# Nanobody edits against an excisionase family DNA-binding protein

The target is the excisionase family DNA-binding protein from Nonomuraea.

Target sequence: MTIEKLGDKLFATVPEVSRILRADERTIRKAIGEGQIPATKVGAIHRVPVAWLRGQALLNAPDIEVEVISSAA

Starting nanobody, the first parent sequence: QVQLQESGGGLVQAGGSLRLSCAASGSTVSSGLMTWYRQAPGKQREWVATMLISGLVLYASSVEGRFTLSRDNAKNTVYLQMNSLKPEDTAVYYCNLDDRYGDYWGQGTQVTVSS

The two are predicted to dock like this:
């Protein structure tokens, strides 16, 4: 899983965050619970903002369309 | 040409401490994710810690509370302070920089913890 596959998404799952940040899922969930990683919870699923991930990783520049057409309208 | 050089490994008794360094050239240590991995003979490479660009550090549960990852941007180096070392920490330790352009590895430094 690369950050390129997250280019269209607004939120990432814990497995996706784990692959992008190169850290195991247990640590990601603990960091979410401690407030170090921002997330919202929908049912059993944590949702981490992709915008936050891009600021932390800067891995493989995605198509810049996302920033240009951020749907500011 | 991006290069990473680990140093600071050695032999230490259980309960002791070591500080590993990963010095970068051709890129900056704040330009991407800086990650430490380790590999013991006959085992798969194990994740140890990742420093995010913001400086937030995530640790594997096996090392949390004992290892501290820090960054010195002026020296273009990250440090892994390893305290309360155990024989199971024995491994070759590798640093990795994963930035916009690629992912880069050092050659590794041996850490041996005797009982």
């Amino acid at each position: 899983m690369t950050i390129e596959k997250l280019g269209d998404k607004l939120f990432a799952t814990v497995p996706e965050v784990s692959r992008i940040l190169r850290a195991d899922e247990r640590t990601i969930r603990k960091a979410i619970g401690e407030g170090q990683i921002p997330a919202t919870k929908v049912g059993a699923i944590h949702r981490v903002p992709v915008a936050w991930l891009r600021g932390q990783a800067l891995l493989n520049a995605p198509d810049i369309e996302v920033e240009v057409i951020s749907s500011a309208a | 040409q991006v290069q990473l050089q680990e140093s600071g490994g050695g032999l230490v008794q259980a309960g002791g401490s070591l500080r590993l360094s990963c010095a970068a050239s051709g890129s900056t240590v704040s330009s991407g994710l800086m990650t430490w991995y380790r590999q013991a003979p006959g085992k798969q490479r194990e994740w140890v810690a990742t420093m995010l660009i913001s400086g937030l550090v995530l640790y594997a549960s096996s090392v949390e509370g004992r290892f501290t990852l820090s960054r010195d941007n002026a020296k273009n180096t990250v440090y892994l302070q390893m305290n309360s070392l155990k024989p199971e920490d024995t491994a070759v330790y590798y640093c990795n920089l994963d930035d916009r352009y690629g992912d880069y590895w050092g050659q590794g430094t041996q850490v041996t913890v005797s009982s």

All structures and effects described here are computed, not measured: likely, but still unverified.

## 1. Isoleucine in place of Leu33, valine in place of Ile53

Computed isoleucine in place of Leu33 with valine in place of Ile53, against the parent sequence: negative for predicted binding. Residues are numbered sequentially along each chain. In CDR1, Leu33 packs on the target's Leu21, Ala57 and Leu59; Ile33 loses Leu59. In CDR2, Val53 keeps the backbone pairing with the target's Gln56 but no longer packs on Ala57 and Leu58, perhaps because valine is smaller. The two effects can't be separated, and the parent sequence stands.

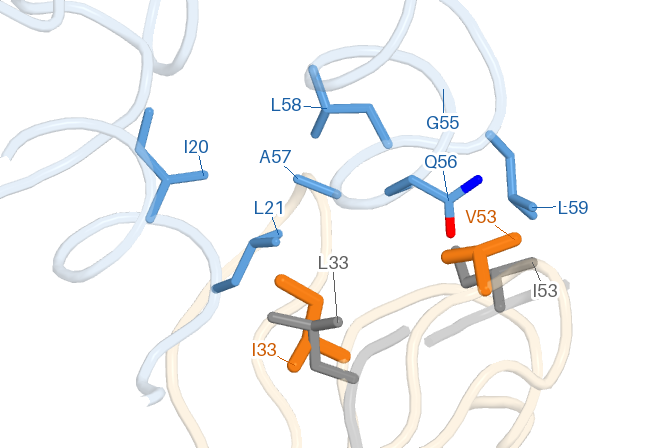
Isoleucine in place of Leu33 and valine in place of Ile53, near target residues Leu21, Gln56, Ala57, Leu58 and Leu59; old side chains are gray, new ones orange, target residues blue. In every panel, a dashed line is a polar contact in that particular model; a bond that most other predictions lack is treated as absent in the text.

## 2. Arginine in place of Leu56

Against the target, the mutant with arginine in place of Leu56 is predicted to perform far worse than the parent sequence, which is kept. Leu56, in CDR2, packs on the target's Gln36. With arginine, the model can't settle on a reliable placement, so there are no new contacts to read. A likely reason is that a long, charged side chain suits this spot poorly.

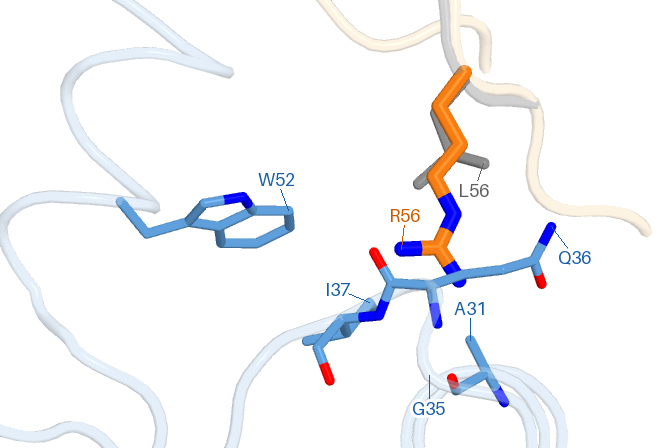
Arginine in place of Leu56, laid onto the earlier design's pose, near target residues Gln36, Ile37 and Trp52.

## 3. Methionine in place of Leu56, lysine in place of Asp99

In our computational screen, methionine in place of Leu56 with lysine in place of Asp99 is predicted to strengthen binding, and this mutant becomes the parent sequence. Met56 still packs on the target's Gln36 and adds Ile37, plausibly because methionine is long, flexible and uncharged. In CDR3, Asp99 only grazes target residues Leu58, Leu59 and Asn60, and Lys99 has no lasting contact. Ser54 loses a backbone hydrogen bond to Gln56. The gain can't be assigned to either replacement alone.

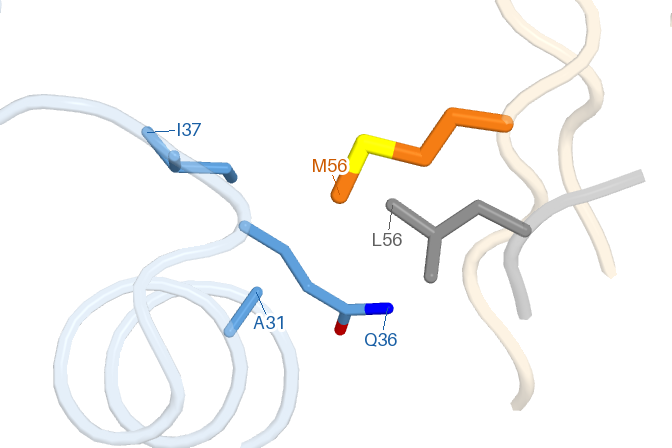
Methionine in place of Leu56, near target residues Ala31, Gln36 and Ile37.

## 4. Histidine in place of Leu52

With histidine in place of Leu52, interaction with the target is expected to be strongly disfavoured, so the parent sequence is unchanged. Leu52, in CDR2, packs on the target's Leu21, Trp52 and Gln56. The histidine mutant has no trustworthy modelled pose. The ring may simply be too bulky here, but without a pose the contacts can't confirm it.

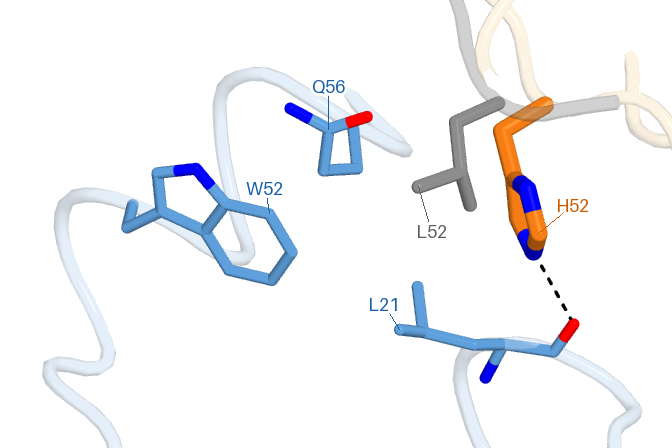
Histidine in place of Leu52, near target residues Leu21, Trp52 and Gln56.

## 5. Threonine in place of Leu52

Computed threonine in place of Leu52, against the parent sequence: positive for predicted binding, and the mutant is carried forward. Thr52 gives up Leu52's packing on the target's Leu21 and Trp52, but hydrogen-bonds to Gln56 while still packing on it. The whole pose shifts: the binder's Met56 now packs on the target's Trp52, and Val57 gains a backbone hydrogen bond to Gln36. The likely benefit is a small polar side chain facing a polar glutamine, with Met56 taking over the contact with Trp52.

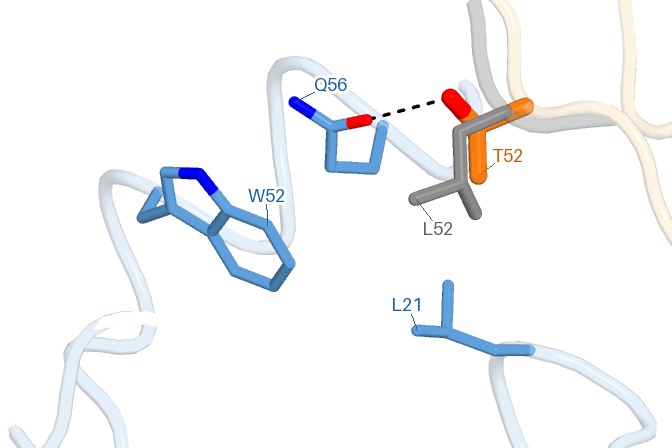
Threonine in place of Leu52, near target residues Leu21, Trp52 and Gln56.

## 6. Serine in place of Thr28, lysine in place of Ile53

Against the target, the mutant with serine in place of Thr28 and lysine in place of Ile53 is predicted to perform worse than the parent sequence, which stays. Residue 28, in CDR1, has no steady target contact before or after. Lys53 keeps the backbone pairing with the target's Gln56 and packs on Leu58, but loses the packing on Gln56 and Ala57. A charged side chain probably suits this largely nonpolar patch less well than isoleucine.

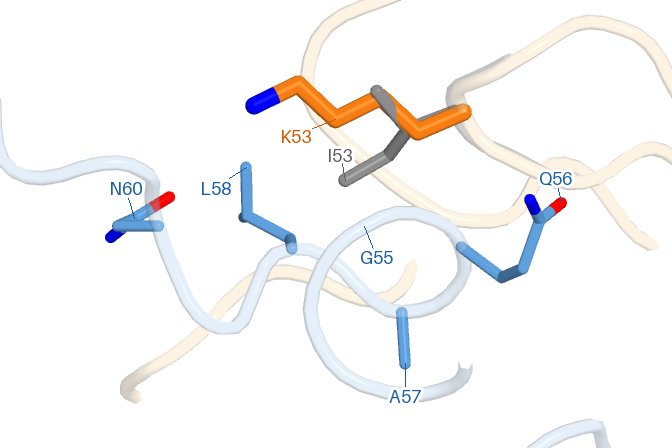
Lysine in place of Ile53, near target residues Gln56, Ala57 and Leu58.

## 7. Isoleucine in place of Leu58

In our computational screen, isoleucine in place of Leu58 is predicted to weaken binding by a large margin, and the parent sequence is retained. Leu58, at the end of CDR2, packs on the target's Ala23 and Thr27; Ile58 keeps only Thr27. Nearby, Tyr59 loses its backbone hydrogen bond to Thr27, and Ser61 its hydrogen bond to Arg26. Since the two side chains are equally greasy, the difference probably lies in their shape.

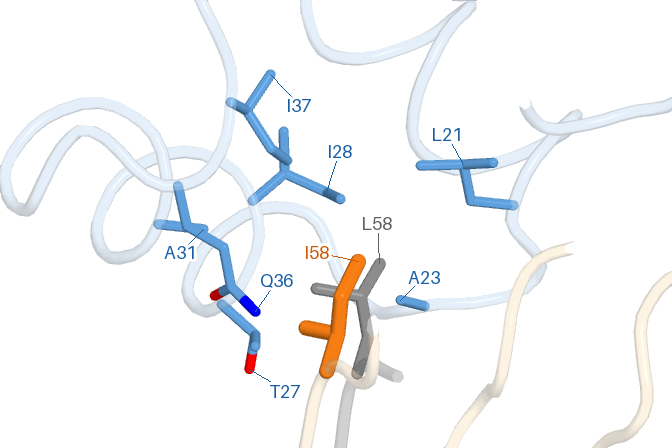
Isoleucine in place of Leu58, near target residues Leu21, Ala23 and Thr27.

## 8. Threonine in place of Ser31, alanine in place of Thr50

With threonine in place of Ser31 and alanine in place of Thr50, interaction with the target is expected to be strongly disfavoured; the parent sequence stays. In CDR1, Thr31 packs on the target's Leu59, where Ser31 made only marginal contact with Leu58. In CDR2, Thr50's side chain hydrogen-bonds to the backbone of the target's Leu21 and Arg22, which alanine cannot do. Leu33, Trp47 and Leu58 each lose a packing partner, and the binder's Glu64 comes near the target's Glu34, a like charge. The lost hydrogen bonds are a plausible cause, though the replacements are tested together.

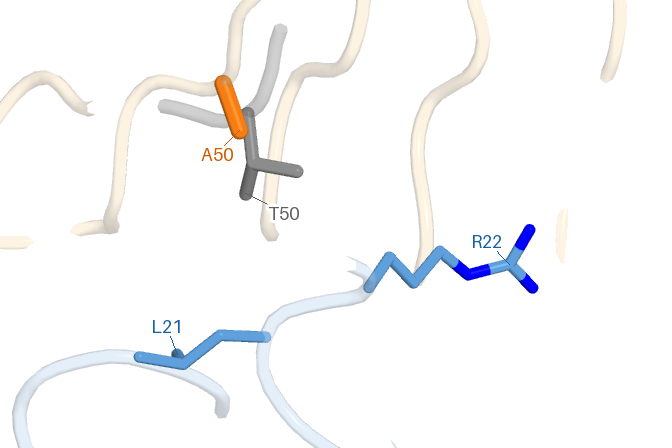
Alanine in place of Thr50, near target residues Leu21 and Arg22.

## 9. Arginine in place of Gly32, glutamate in place of Lys99

Computed arginine in place of Gly32 with glutamate in place of Lys99, against the parent sequence: positive for predicted binding, and this mutant becomes the parent. Gly32, in CDR1, has no side chain and no steady contact; Arg32 packs on the target's Leu58, presumably through the greasy part of its long chain. Glu99 meets Leu58 only marginally. Thr35 now packs on the target's Arg22, while Tyr59 loses its backbone hydrogen bond to Thr27. Which replacement matters more is unresolved.

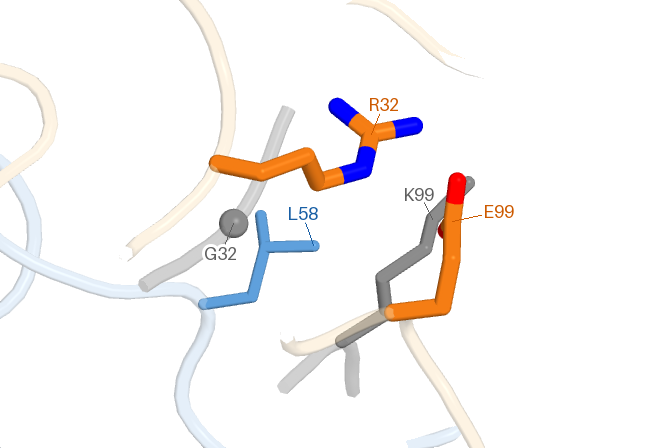
Arginine in place of Gly32 and glutamate in place of Lys99, near target residue Leu58.

## 10. Arginine in place of Thr35, isoleucine in place of Tyr101

Against the target, the mutant with arginine in place of Thr35 and isoleucine in place of Tyr101 is predicted to perform far worse than the parent sequence, which is kept. Thr35 packs on the target's Arg22; Arg35 still does, but sets positive charge beside positive charge, a likely source of repulsion. Tyr37 loses its hydrogen bond to Arg22, and Arg32 and Leu33 lose packing. Tyr59 regains its backbone bond to Thr27. In CDR3, Tyr101 gives up only a glancing contact with the target's Pro62.

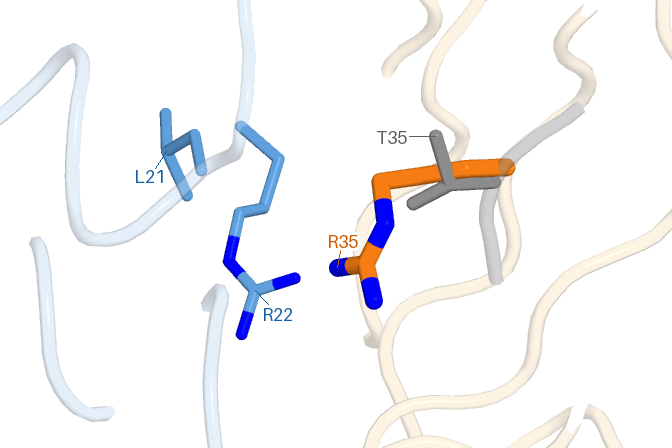
Arginine in place of Thr35, near target residues Leu21 and Arg22.

## 11. Histidine in place of Ser54

In our computational screen, histidine in place of Ser54 is predicted to weaken binding, and the parent sequence is unchanged. Ser54, in CDR2, hydrogen-bonds to the target's Gln56. His54 keeps that bond, adds one to the backbone of Gly55 and packs on both residues; Tyr59 also regains its backbone bond to Thr27. The contacts therefore grow, and don't explain the loss.

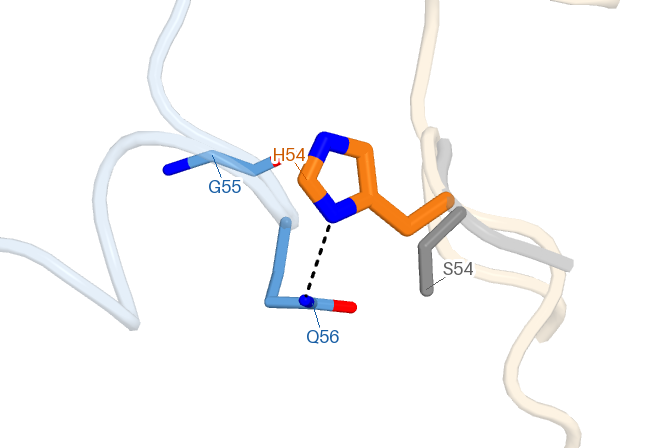
Histidine in place of Ser54, near target residues Gly55 and Gln56.

## 12. Asparagine in place of Leu58

With asparagine in place of Leu58, interaction with the target is expected to be strongly disfavoured, and the parent sequence stays. Leu58 now packs on the target's Leu21, Ala23 and Thr27. The asparagine mutant yields no dependable pose. A polar amide is probably a poor substitute for leucine against this mostly nonpolar surface.

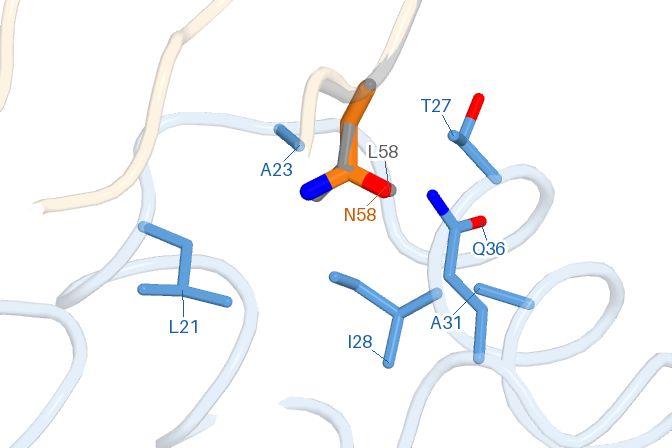
Asparagine in place of Leu58, laid onto the earlier design's pose, near target residues Leu21, Ala23 and Thr27.

## 13. Serine in place of Leu33, serine in place of Tyr59

Computed serine in place of both Leu33 and Tyr59, against the parent sequence: strongly negative for predicted binding, so the parent is retained. Leu33 packs on the target's Leu21, Arg22 and Ala57, whereas Tyr59 only skims Thr27. The mutant can't be placed with confidence. Serine is too small and polar to replace leucine's packing, a likely factor, though the pair isn't separated.

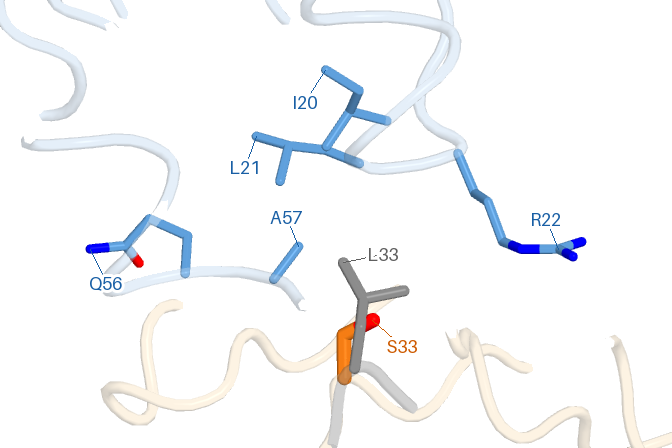
Serine in place of Leu33, laid onto the earlier design's pose, near target residues Leu21, Arg22 and Ala57.

## 14. Leucine in place of Asn96

Against the target, the mutant with leucine in place of Asn96 is predicted to perform on par with the parent sequence, which is kept. Asn96, in CDR3, has only slight contact with the target's Arg22; Leu96 packs on it. Meanwhile Leu33 loses its packing on Ala57. One gain and one loss may roughly cancel.

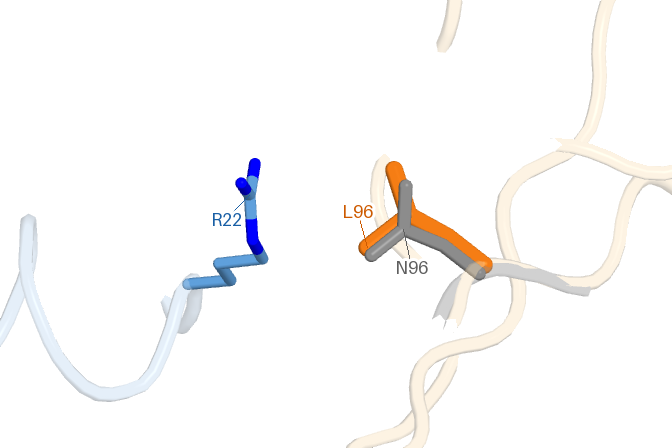
Leucine in place of Asn96, near target residue Arg22.

## 15. Glycine in place of Asp98, tyrosine in place of Glu99

In our computational screen, glycine in place of Asp98 with tyrosine in place of Glu99 is predicted to weaken binding; the parent sequence stands. Asp98, in CDR3, packs on the target's Arg22 and forms a salt bridge with it, which glycine, lacking a charged side chain, cannot. Tyr99 merely brushes the target's Met1. Asn96 gains a hydrogen bond to Arg22, but Tyr37 loses one, and Arg32 and Thr35 lose their packing. The missing salt bridge is a reasonable suspect.

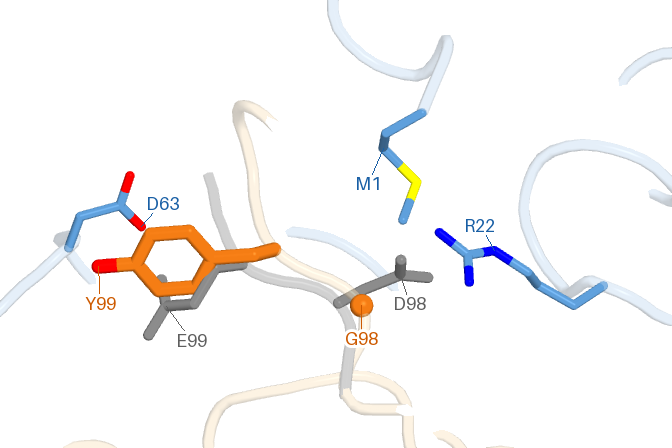
Glycine in place of Asp98 and tyrosine in place of Glu99, with the old binder laid onto the new pose, near target residues Met1 and Arg22.

## 16. Aspartate in place of Tyr59, alanine in place of Glu99

With aspartate in place of Tyr59 and alanine in place of Glu99, interaction with the target is expected to be disfavoured, and the parent sequence is unchanged. Asp59 gains a backbone hydrogen bond to the target's Thr27, and Ala99 touches Leu58 as marginally as Glu99 did. Asp98 loses its packing on Arg22. These modest changes don't clearly account for the result.

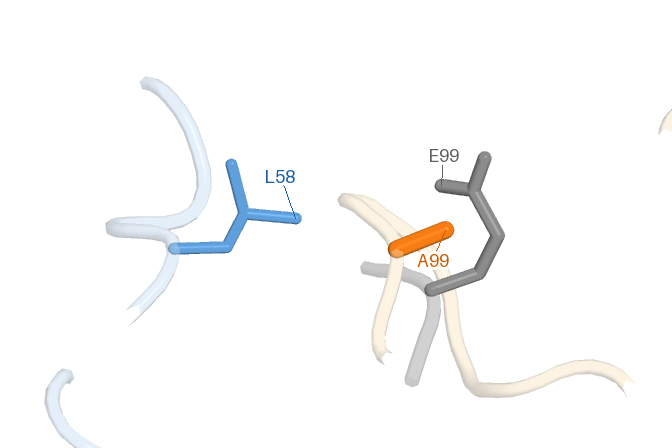
Alanine in place of Glu99, near target residue Leu58.

## 17. Leucine in place of Thr52, histidine in place of Asp98

Computed leucine in place of Thr52 with histidine in place of Asp98, against the parent sequence: strongly negative for predicted binding, so the parent stays. Leu52 recovers packing on the target's Leu21 and Trp52 but loses the hydrogen bond to Gln56. His98 still packs on and hydrogen-bonds to Arg22, without the salt bridge. Tyr37's hydrogen bond to Arg22 also goes, as does packing on it by Leu33 and Thr35. Losing aspartate's negative charge beside Arg22 probably contributes, but the replacements aren't separated.

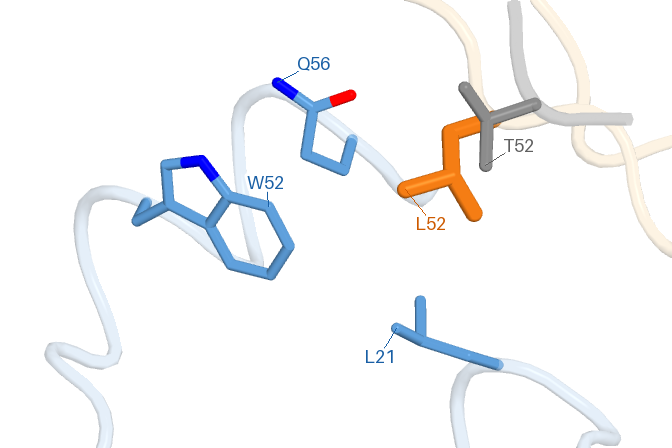
Leucine in place of Thr52, near target residues Leu21, Trp52 and Gln56.

## 18. Asparagine in place of Tyr59, proline in place of Asp98

Against the target, the mutant with asparagine in place of Tyr59 and proline in place of Asp98 is predicted to perform worse than the parent sequence, which is retained. Asn59 gains a backbone hydrogen bond to the target's Thr27. Pro98 packs on Arg22 but, being uncharged, cannot form the salt bridge, a likely part of the cost. The pose shifts, Tyr37 and Arg32 lose their contacts with Arg22 and Leu58, and Glu64 approaches the target's Glu34.

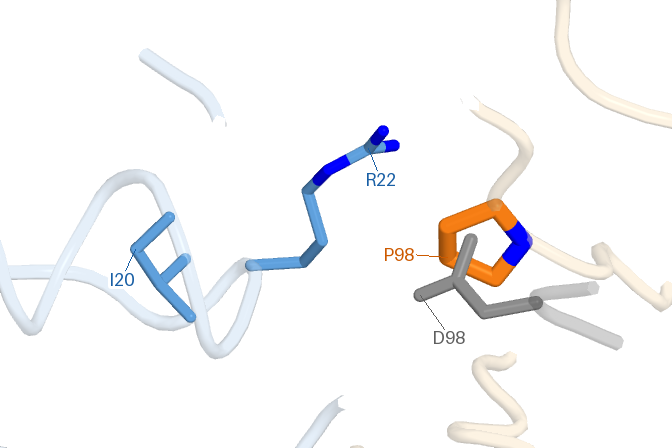
Proline in place of Asp98, near target residues Ile20 and Arg22.

## 19. Alanine in place of Met56, lysine in place of Arg100

In our computational screen, alanine in place of Met56 with lysine in place of Arg100 is predicted to weaken binding by a large margin, and the parent sequence is kept. Met56 packs on the target's Gln36, Ile37 and Trp52; Ala56 barely reaches Gln36, probably because it is too short. In CDR3, residue 100 makes only marginal contacts either way. The loss of packing at 56 stands out, though the two replacements are tested together.

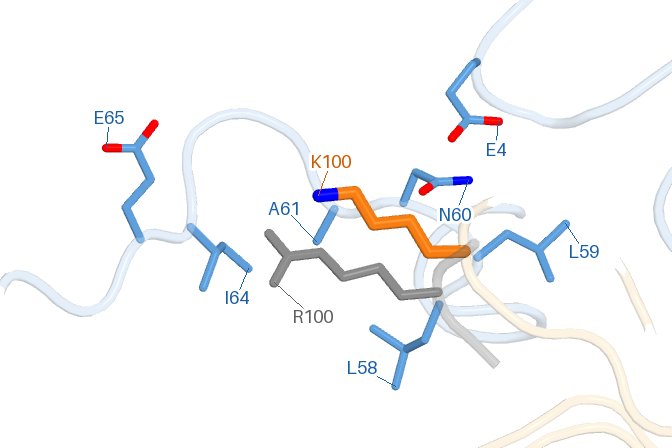
Lysine in place of Arg100, near target residues Glu4, Leu59 and Asn60.

## The best sequence

The best design is the mutant from section 9. It differs from the starting nanobody by Arg32, Thr52, Met56 and Glu99, and its predicted binding is far stronger.

Best sequence: QVQLQESGGGLVQAGGSLRLSCAASGSTVSSRLMTWYRQAPGKQREWVATMTISGMVLYASSVEGRFTLSRDNAKNTVYLQMNSLKPEDTAVYYCNLDERYGDYWGQGTQVTVSS

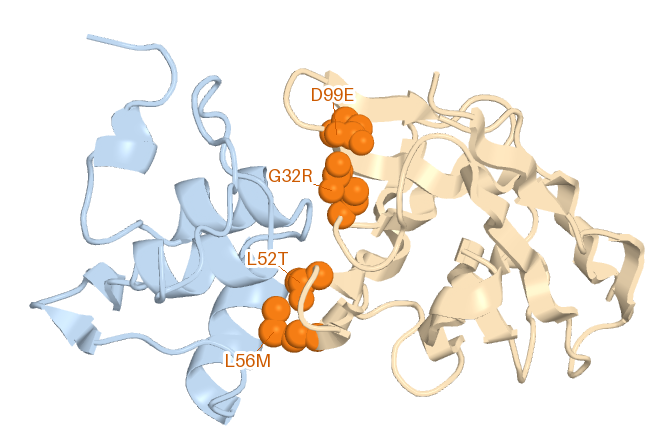
The whole final complex, with the target pale blue, the binder pale orange, and the side chains that differ from the start shown as orange spheres.

## What this target wants from a binder

The predictions favor a greasy CDR2 core with a few well-placed polar groups. Binder position 58 wants leucine specifically: isoleucine and asparagine, each tested alone, both cost a great deal. Position 56 wants a long, uncharged side chain. Arginine alone fails there, and alanine does in a paired mutant, while methionine reaches the target's Gln36, Ile37 and Trp52. Position 52 favors small, polar threonine, which bonds to Gln56; histidine is best avoided, and a return to leucine fares badly alongside a change at 98.

Leucine at 33, isoleucine at 53 and threonine at 50 also look worth keeping, though every test of them came in a pair. Serine at 54 is preferable to histidine, for reasons the contacts don't show.

The target's Arg22 calls for negative charge. Every mutant lacking Asp98 is predicted to be weaker, though each carries a second replacement. Asp103 also forms a salt bridge with Arg22 but is untested. Extra positive charge near Arg22, as with arginine at 35, is best avoided. Arginine at 32 may help by covering the target's Leu58, but it arrived together with a change at 99, a position with only marginal contacts throughout. Position 96 appears tolerant.